The target is a sterol-binding domain protein from Kangiella.

Target sequence: MNTAKLINKPTVFIQEIGQQILQPKNLGQLVTTLPKGVNVRLIQWVLNNRLLPQLTGQEFKYLEGRQLAIEIKDARLIVIIGYSSSRLCCYDLLNGTKNQEYRYDATLSIDTLCAIELMQQTVDPDTLFFQRKLSIRGDTELAHHVKNTLDTLPSEVIPNIVRQIMSVYARTLKGS

Starting minibinder sequence: SLRERVRRLERRYRRARRLYERERRELRRNPNPTREDRRRLRYYDEHGDDYFEGYLRDIEREERRLR

Backbone model:
């Protein structure tokens, strides 16, 4: 029996590396090792330079004065987002649990694999919601507005090379 | 485009509505519900209206922008 052929397959090899090195918990921990100001500014820059220009600007007005938490459960990441002065704001990136500093008007909770599939548009958010893979807590109407707004985004928001990297990573997660 | 976004939202609303109605009907008709089935039905009863009211408001807002 020749097990070396199975291990050396490119797809299997990539999946094994991802399972051993790039678990969501480890990536979440790695992301939070950067200074918090850097992480928050980077997220805010991405939101305003990649996501916001694809919309007319009114799509996020319902967030004004509100705090939305996006929780990636298996990565132990919580991103706190708002909208002010016609710009998306990132107030914080937390590792682990929510703190008392923020109001958390609504929380969207999802695992990494499902988040990638949603961004790849290979699954719709309503299917994930009714499968209990996307959960909504707090102001339900606020959270559904955000979900619907993000669902209208064109696929070009995410660069092709990033989509390919996410696709490879998602395969490693499915293999675990 | 805005028009494509509205059509996408409308298709998603119709699909979500069908999933919701089918799941709720099946859960209500189940003579032997599990604990998880009962939690799910309660969630739909508590949040189903909010889910679809928000959806409809978003569609209406986007449709007004097309005028």
């Amino acid at each position: 029996m020749n097990t070396a052929k199975l291990i050396n397959k490119p797809t299997v090899f990539i999946q094994e590396i991802g399972q051993q090195i790039l678990q969501p918990k480890n990536l979440g921990q790695l992301v939070t090792t950067l200074p918090k100001g850097v992480n928050v500014r980077l997220i805010q820059w991405v939101l305003n330079n990649r996501l916001l220009p694809q919309l007319t600007g009114q799509e996020f007005k319902y967030l004004e004065g509100r705090q939305l938490a996006i929780e990636i459960k298996d990565a132990r990441l919580i991103v706190i987002i708002g909208y002010s002065s016609s710009r998306l704001c990132c107030y914080d990136l937390l590792n682990g649990t929510k703190n008392q500093e923020y109001r958390y008007d609504a929380t969207l909770s999802i695992d990494t694999l499902c988040a990638i599939e949603l961004m790849q548009q290979t699954v719709d958010p309503d299917t994930l919601f009714f499968q209990r893979k996307l959960s909504i807590r707090g102001d339900t109407e606020l959270a559904h507005h955000v979900k619907n707004t993000l669902d209208t985004l064109p696929s070009e928001v995410i660069p092709n090379i990033v989509r390919q990297i996410m696709s490879v990573y998602a395969r490693t997660l499915k293999g675990s | 485009s805005l028009r494509e976004r509205v059509r996408r939202l409308e298709r998603r609303y119709r699909r979500a509505r069908r999933l919701y109605e089918r799941e709720r009907r099946e859960l209500r008709r189940n003579p032997n519900p599990t604990r998880e089935d009962r939690r799910r039905l309660r969630y739909y009863d508590e949040h189903g209206d909010d889910y679809f009211e928000g959806y409809l408001r978003d569609i209406e807002r986007e449709e007004r922008r097309l005028r």

Every structure and outcome here comes from prediction, and none from measurement.

The first design changes binder Arg40 to Phe. The starting binder has no reliable pose, so the arginine's contacts are unknown. Under this variant, interaction with the target is predicted to be essentially unaffected. The new ring lies against target Phe129, Phe130 and Arg132, apparently to little benefit, and the start remains the running best.

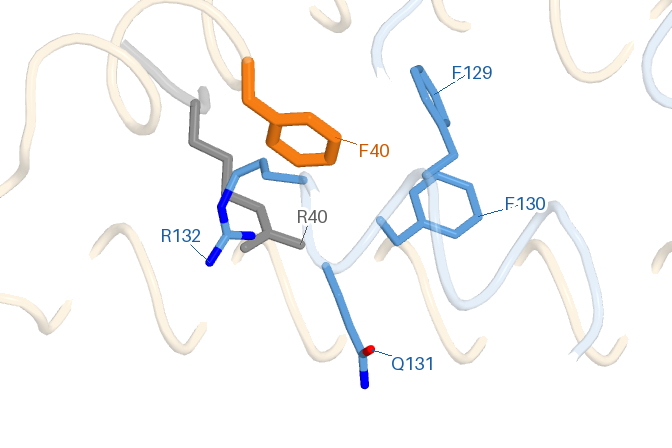
Binder Arg40 to Phe beside target Phe129, Phe130 and Arg132, with the old side chain gray, the new one orange and target residues blue. Only one of the repeated predictions is pictured each time, with dashes for its possible hydrogen bonds; the text follows the consensus of the predictions, so the two can differ.

Still without a pose to consult, the next design changes binder Arg8 to Lys and Glu23 to Met. Under these replacements, predicted binding is far better, and this becomes the running best. Lys8 makes no lasting contact, while Met23 rests on target Phe130. A greasy side chain plausibly suits that ring better than a carboxylate, though neither replacement is tested alone.

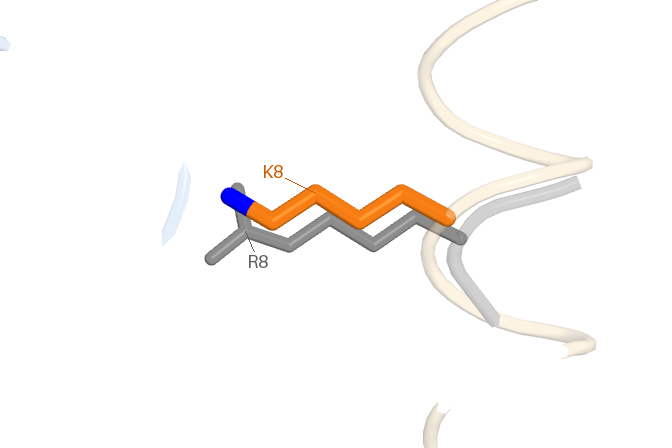
Binder Arg8 to Lys, with the old binder laid onto the new pose and no target residue close enough to draw.

Next come Arg12 to Ile and Arg40 to Lys. Binder Arg12 forms a salt bridge with target Asp151, near the like-charged Lys147, while Arg40 only grazes target Arg132. Binding after these replacements is predicted to be much weaker. No dependable pose emerges, and both are dropped. Losing the salt bridge is a likely cause, but Lys40 may contribute.

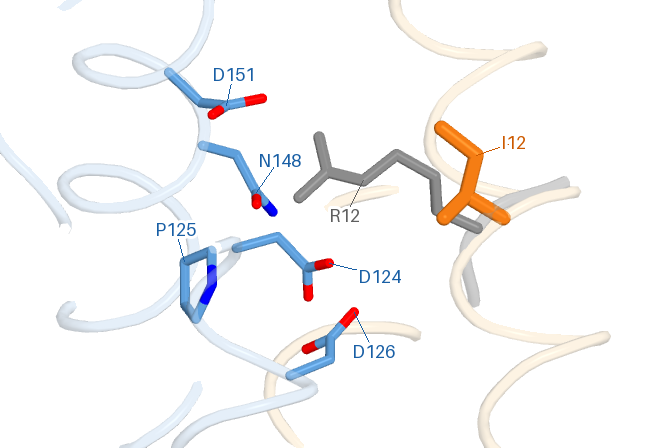
Binder Arg12 to Ile, laid onto the earlier pose near target Asp126, Asn148 and Asp151.

Binder Tyr55, which hydrogen-bonds to target Asp126 and lies against it and His144, becomes Lys. With this replacement, the modelled association seems to deteriorate sharply. In a different pose, the lysine forms salt bridges with target Asp126 and Asp151 and a hydrogen bond to Asn148. These apparently cannot substitute for the ring's fit, and Tyr55 stays.

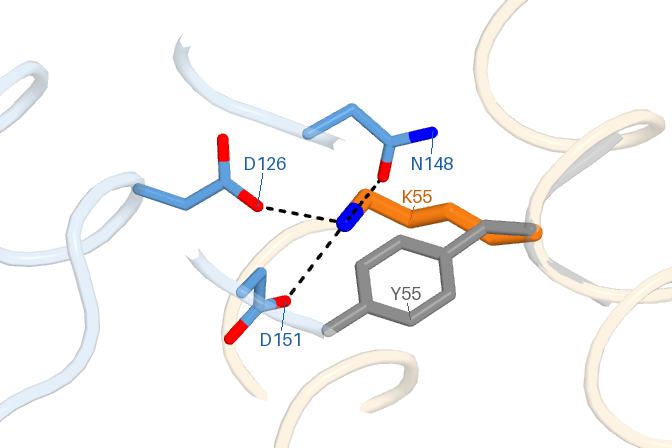
Binder Tyr55 to Lys near target Asp126, Asn148 and Asp151, with the old binder laid onto the new pose.

Another design combines Glu46 to Gly with Arg57 to Glu. Binder Glu46 has no consistent partner, and Arg57 leans on target Glu141. Under this variant, interaction is predicted to be disfavoured, so neither is kept. Gly46 also lacks a partner, while Glu57 puts a negative charge against target Glu141. Repulsion could be responsible, as could glycine loosening the helix.

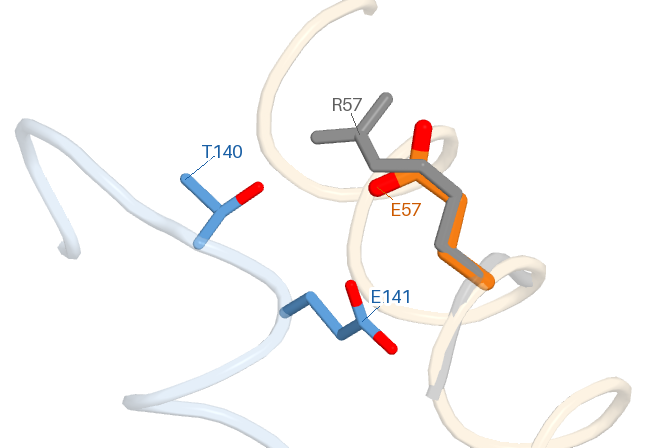
Binder Arg57 to Glu beside target Thr140 and Glu141.

Binder Arg61 touches target Tyr62 and forms a salt bridge with Glu141. Under Arg61 to Phe, computed binding is better, giving a new running best. The phenylalanine trades those contacts for packing against target His145. Ring-to-ring contact may be worth more here than a salt bridge that must compete with water.

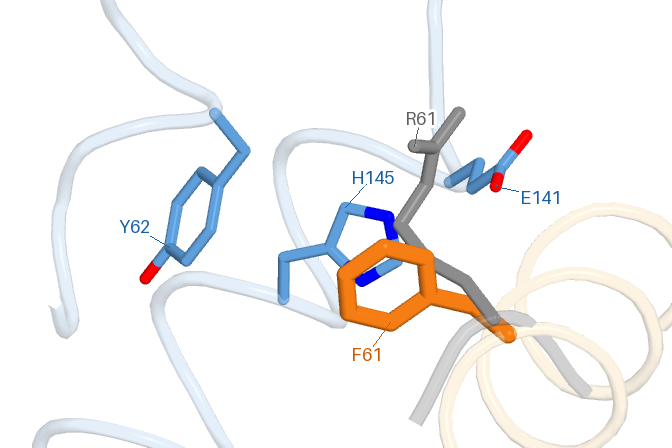
Binder Arg61 to Phe among target Tyr62, Glu141 and His145.

The next replacements are Tyr55 to Asn and Phe61 to Val, at binder rings that meet target Asp126 and His144, and His145, respectively. Binding after this pair is expected to be far weaker, and both are discarded. Neither smaller residue keeps a steady contact, probably for lack of reach. Elsewhere, binder His47 leaves target Ser135 and binder Ala16 meets target Asp126.

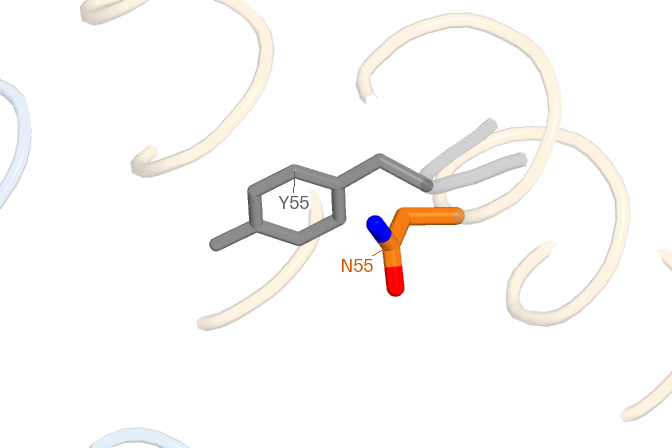
Binder Tyr55 to Asn, with the old binder laid onto the new pose and no target residue within drawing distance.

Binder Arg40 and Arg57 rest on target Arg132 and Glu141, respectively. With Arg40 to Gln and Arg57 to Phe, the predicted association seems to deteriorate, and the running best stands. Gln40 adds hydrogen bonds to target Arg132 and the Phe130 backbone, while Phe57 stays against target Glu141. However, binder Tyr44 loses its Phe130 backbone bond and Phe129 packing on the target, and binder His47 leaves target Ser135. The new bonds may come at their neighbours' expense.

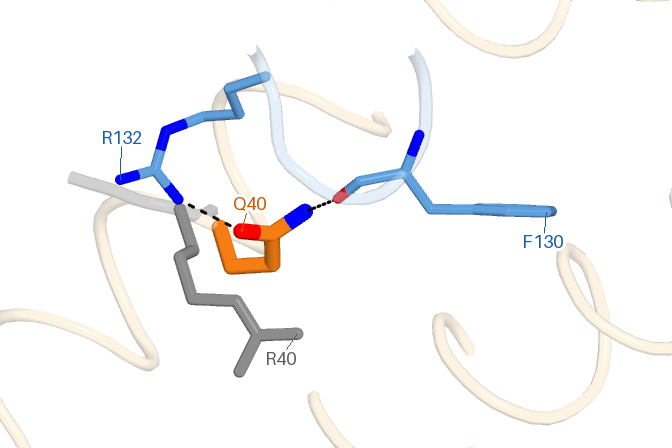
Binder Arg40 to Gln beside target Phe130 and Arg132.

Now Arg40 to Met accompanies Tyr43 to His. Both original binder residues touch target Arg132, and Tyr43 also packs against target Phe129 and hydrogen-bonds to the backbones of Phe129 and Leu134. Under this variant, interaction is predicted to be favoured, and it becomes the running best. Met40 covers target Gln131 and Arg132, while His43 keeps all but the Leu134 bond. Binder Arg39 now reaches target Arg132, and binder His47 reaches target Phe129. Less positive charge near Arg132 and a snugger ring might both help, but their effects cannot be separated.

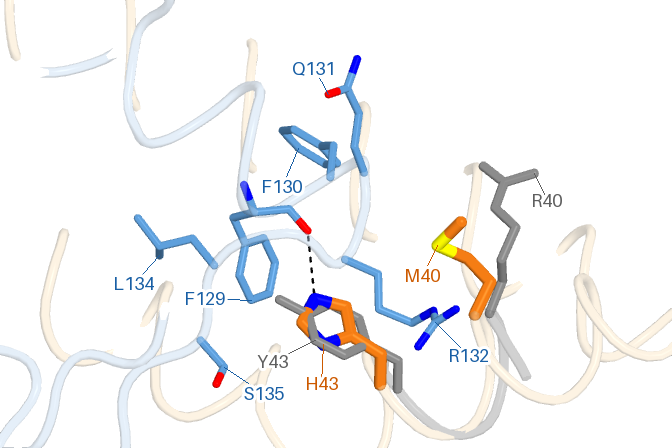
Binder Tyr43 to His and Arg40 to Met near target Phe129, Gln131, Arg132 and Leu134.

Tyr55 to Lys is tried on this binder, whose tyrosine still meets target Asp126 and His144. Under the replacement, predicted binding is far worse, and it is dropped. This time no trustworthy pose forms, reinforcing the inference that a flexible charge cannot stand in for this ring.

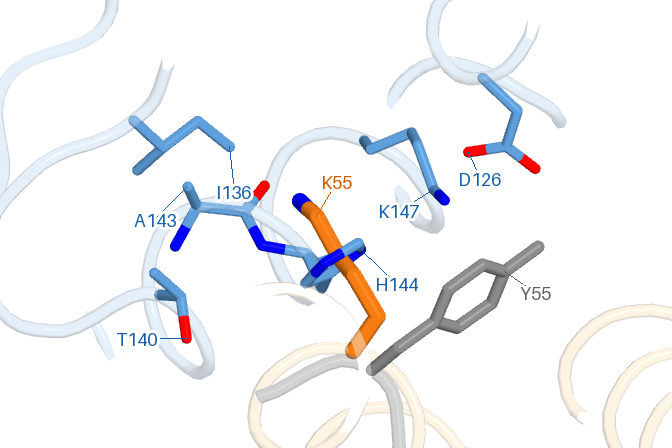
Binder Tyr55 to Lys, laid onto the earlier pose near target Asp126, His144 and Lys147.

The next design has Arg39 to Asp and Gly54 to Tyr. Binder Arg39 lies against the like-charged target Arg132, and the Gly54 backbone hydrogen-bonds to target Thr140. Binding after these replacements is computed to be much weaker, so neither is retained. Asp39 hardly reaches target Arg132, despite its complementary charge, and binder Glu36 loses its salt bridge there. Tyr54 packs against target Thr140, Glu141 and His144 without the backbone bond. Contacts shift as far away as binder Arg5, suggesting that the added bulk displaces the binder.

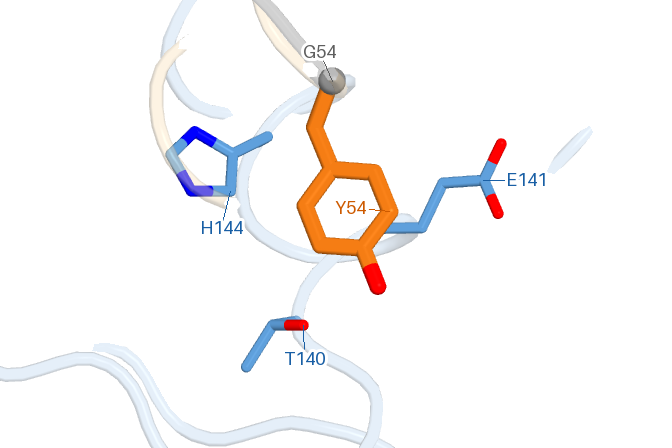
Binder Gly54 to Tyr against target Thr140, Glu141 and His144, with the old binder laid onto the new pose.

Binder Tyr44 lies across target Phe129 and Phe130 and hydrogen-bonds to the Phe130 backbone. With Tyr44 to Ile, the modelled association seems to deteriorate, so tyrosine stays. Isoleucine holds no steady contact, and binder Met40 slips off target Gln131. The branched side chain is probably too short, and it cannot supply the hydrogen bond.

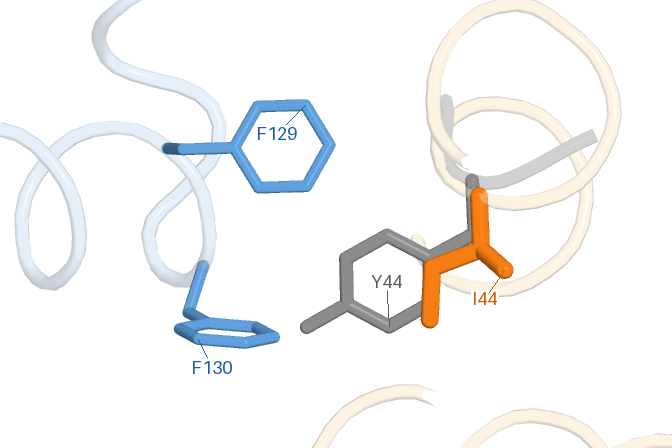
Binder Tyr44 to Ile beside target Phe129 and Phe130.

Met40 to Arg is then paired with Gly54 to Tyr. Binder Met40 touches target Gln131 and Arg132, and Gly54 bonds to target Thr140. Under this variant, interaction is predicted to be strongly disfavoured, and both are dropped. Arg40 keeps methionine's partners, while Tyr54 again exchanges the backbone bond for packing. Binder Ala16 and Leu19 lose target Phe130. Tyr54 is the common suspect in two large declines, though it is never tested alone.

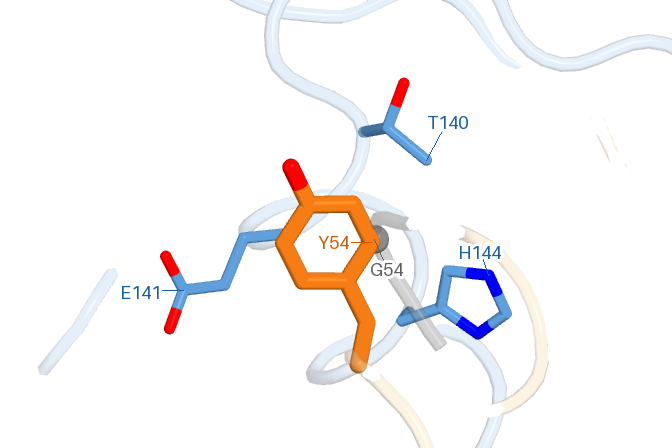
Binder Gly54 to Tyr beside target Thr140, Glu141 and His144.

Tyr44 to Phe removes only the binder hydroxyl from the ring that packs against target Phe129 and Phe130 and bonds to the latter's backbone. Under this replacement, predicted binding is worse, and the running best holds. The ring's packing survives, but the hydrogen bond disappears and binder Met40 again leaves target Gln131. The hydroxyl itself therefore appears to matter.

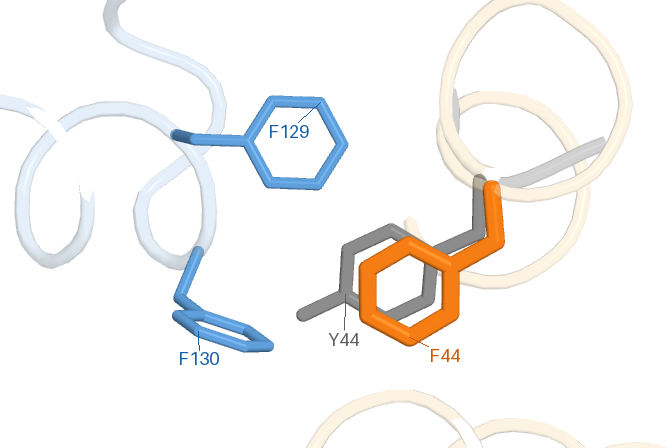
Binder Tyr44 to Phe against target Phe129 and Phe130.

Asp50 to Glu comes with Tyr51 to Thr. The binder's Asp50 backbone bonds to target Thr140, while Tyr51 fits among target Phe129, Ile136 and His144 and hydrogen-bonds to Asp126 and, through backbone, His144. Binding after these replacements is predicted to be far weaker. No convincing pose remains, and both are discarded. Removing the well-enclosed ring is the likelier cause, although Glu50 may share responsibility.

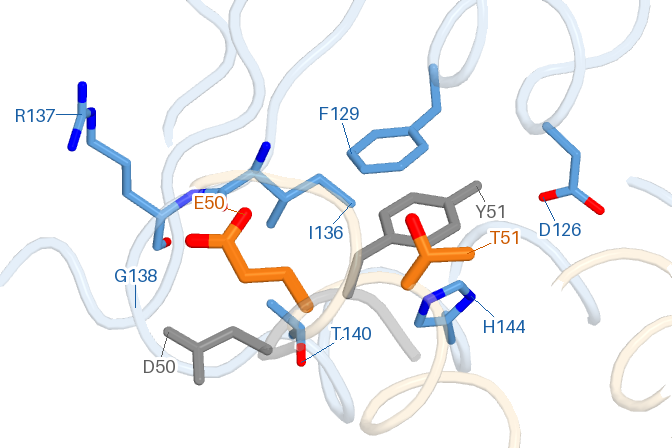
Binder Tyr51 to Thr and Asp50 to Glu, laid onto the earlier pose near target Asp126, Phe129, Ile136, Thr140 and His144.

The best design overall carries Arg8 to Lys, Glu23 to Met, Arg40 to Met, Tyr43 to His and Arg61 to Phe. It is predicted to bind far better than the start, through a confidently modelled interface.

Final sequence: SLRERVRKLERRYRRARRLYERMRRELRRNPNPTREDRRMLRHYDEHGDDYFEGYLRDIEFEERRLR

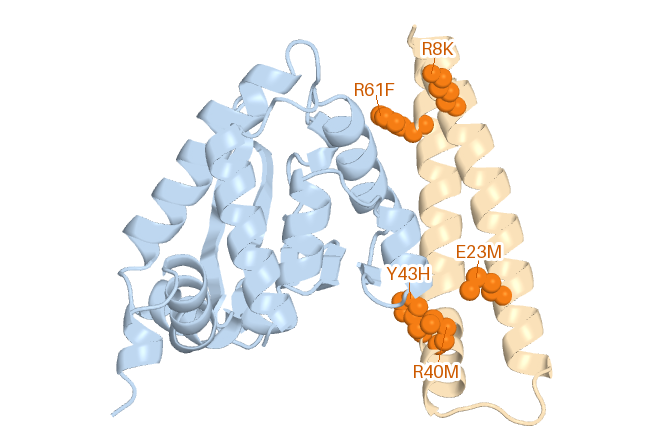
The final complex, with the target pale blue, the binder pale orange and side chains that differ from the start as orange spheres.

Against this target, the predictions favour nonpolar and aromatic cover for Phe129 and Phe130, supplied by binder residues including Leu19, Tyr20, Met23, Tyr44 and Phe52. They favour tyrosines that both pack and hydrogen-bond: binder Tyr44 at the target's Phe130 backbone, and binder Tyr55 at target Asp126 and His144. Binder Phe61 suits target His145. Evidence from paired replacements, which is less certain, supports binder Tyr51, Met40 with His43 near target Arg132, Arg12 opposite target Asp151, and Gly54 close to target Thr140. The predictions argue against shrinking the tyrosines at binder positions 44, 51 and 55, putting lysine at 55 or removing the hydroxyl at 44, and probably against bulk at 54 or an acid at 57 facing target Glu141.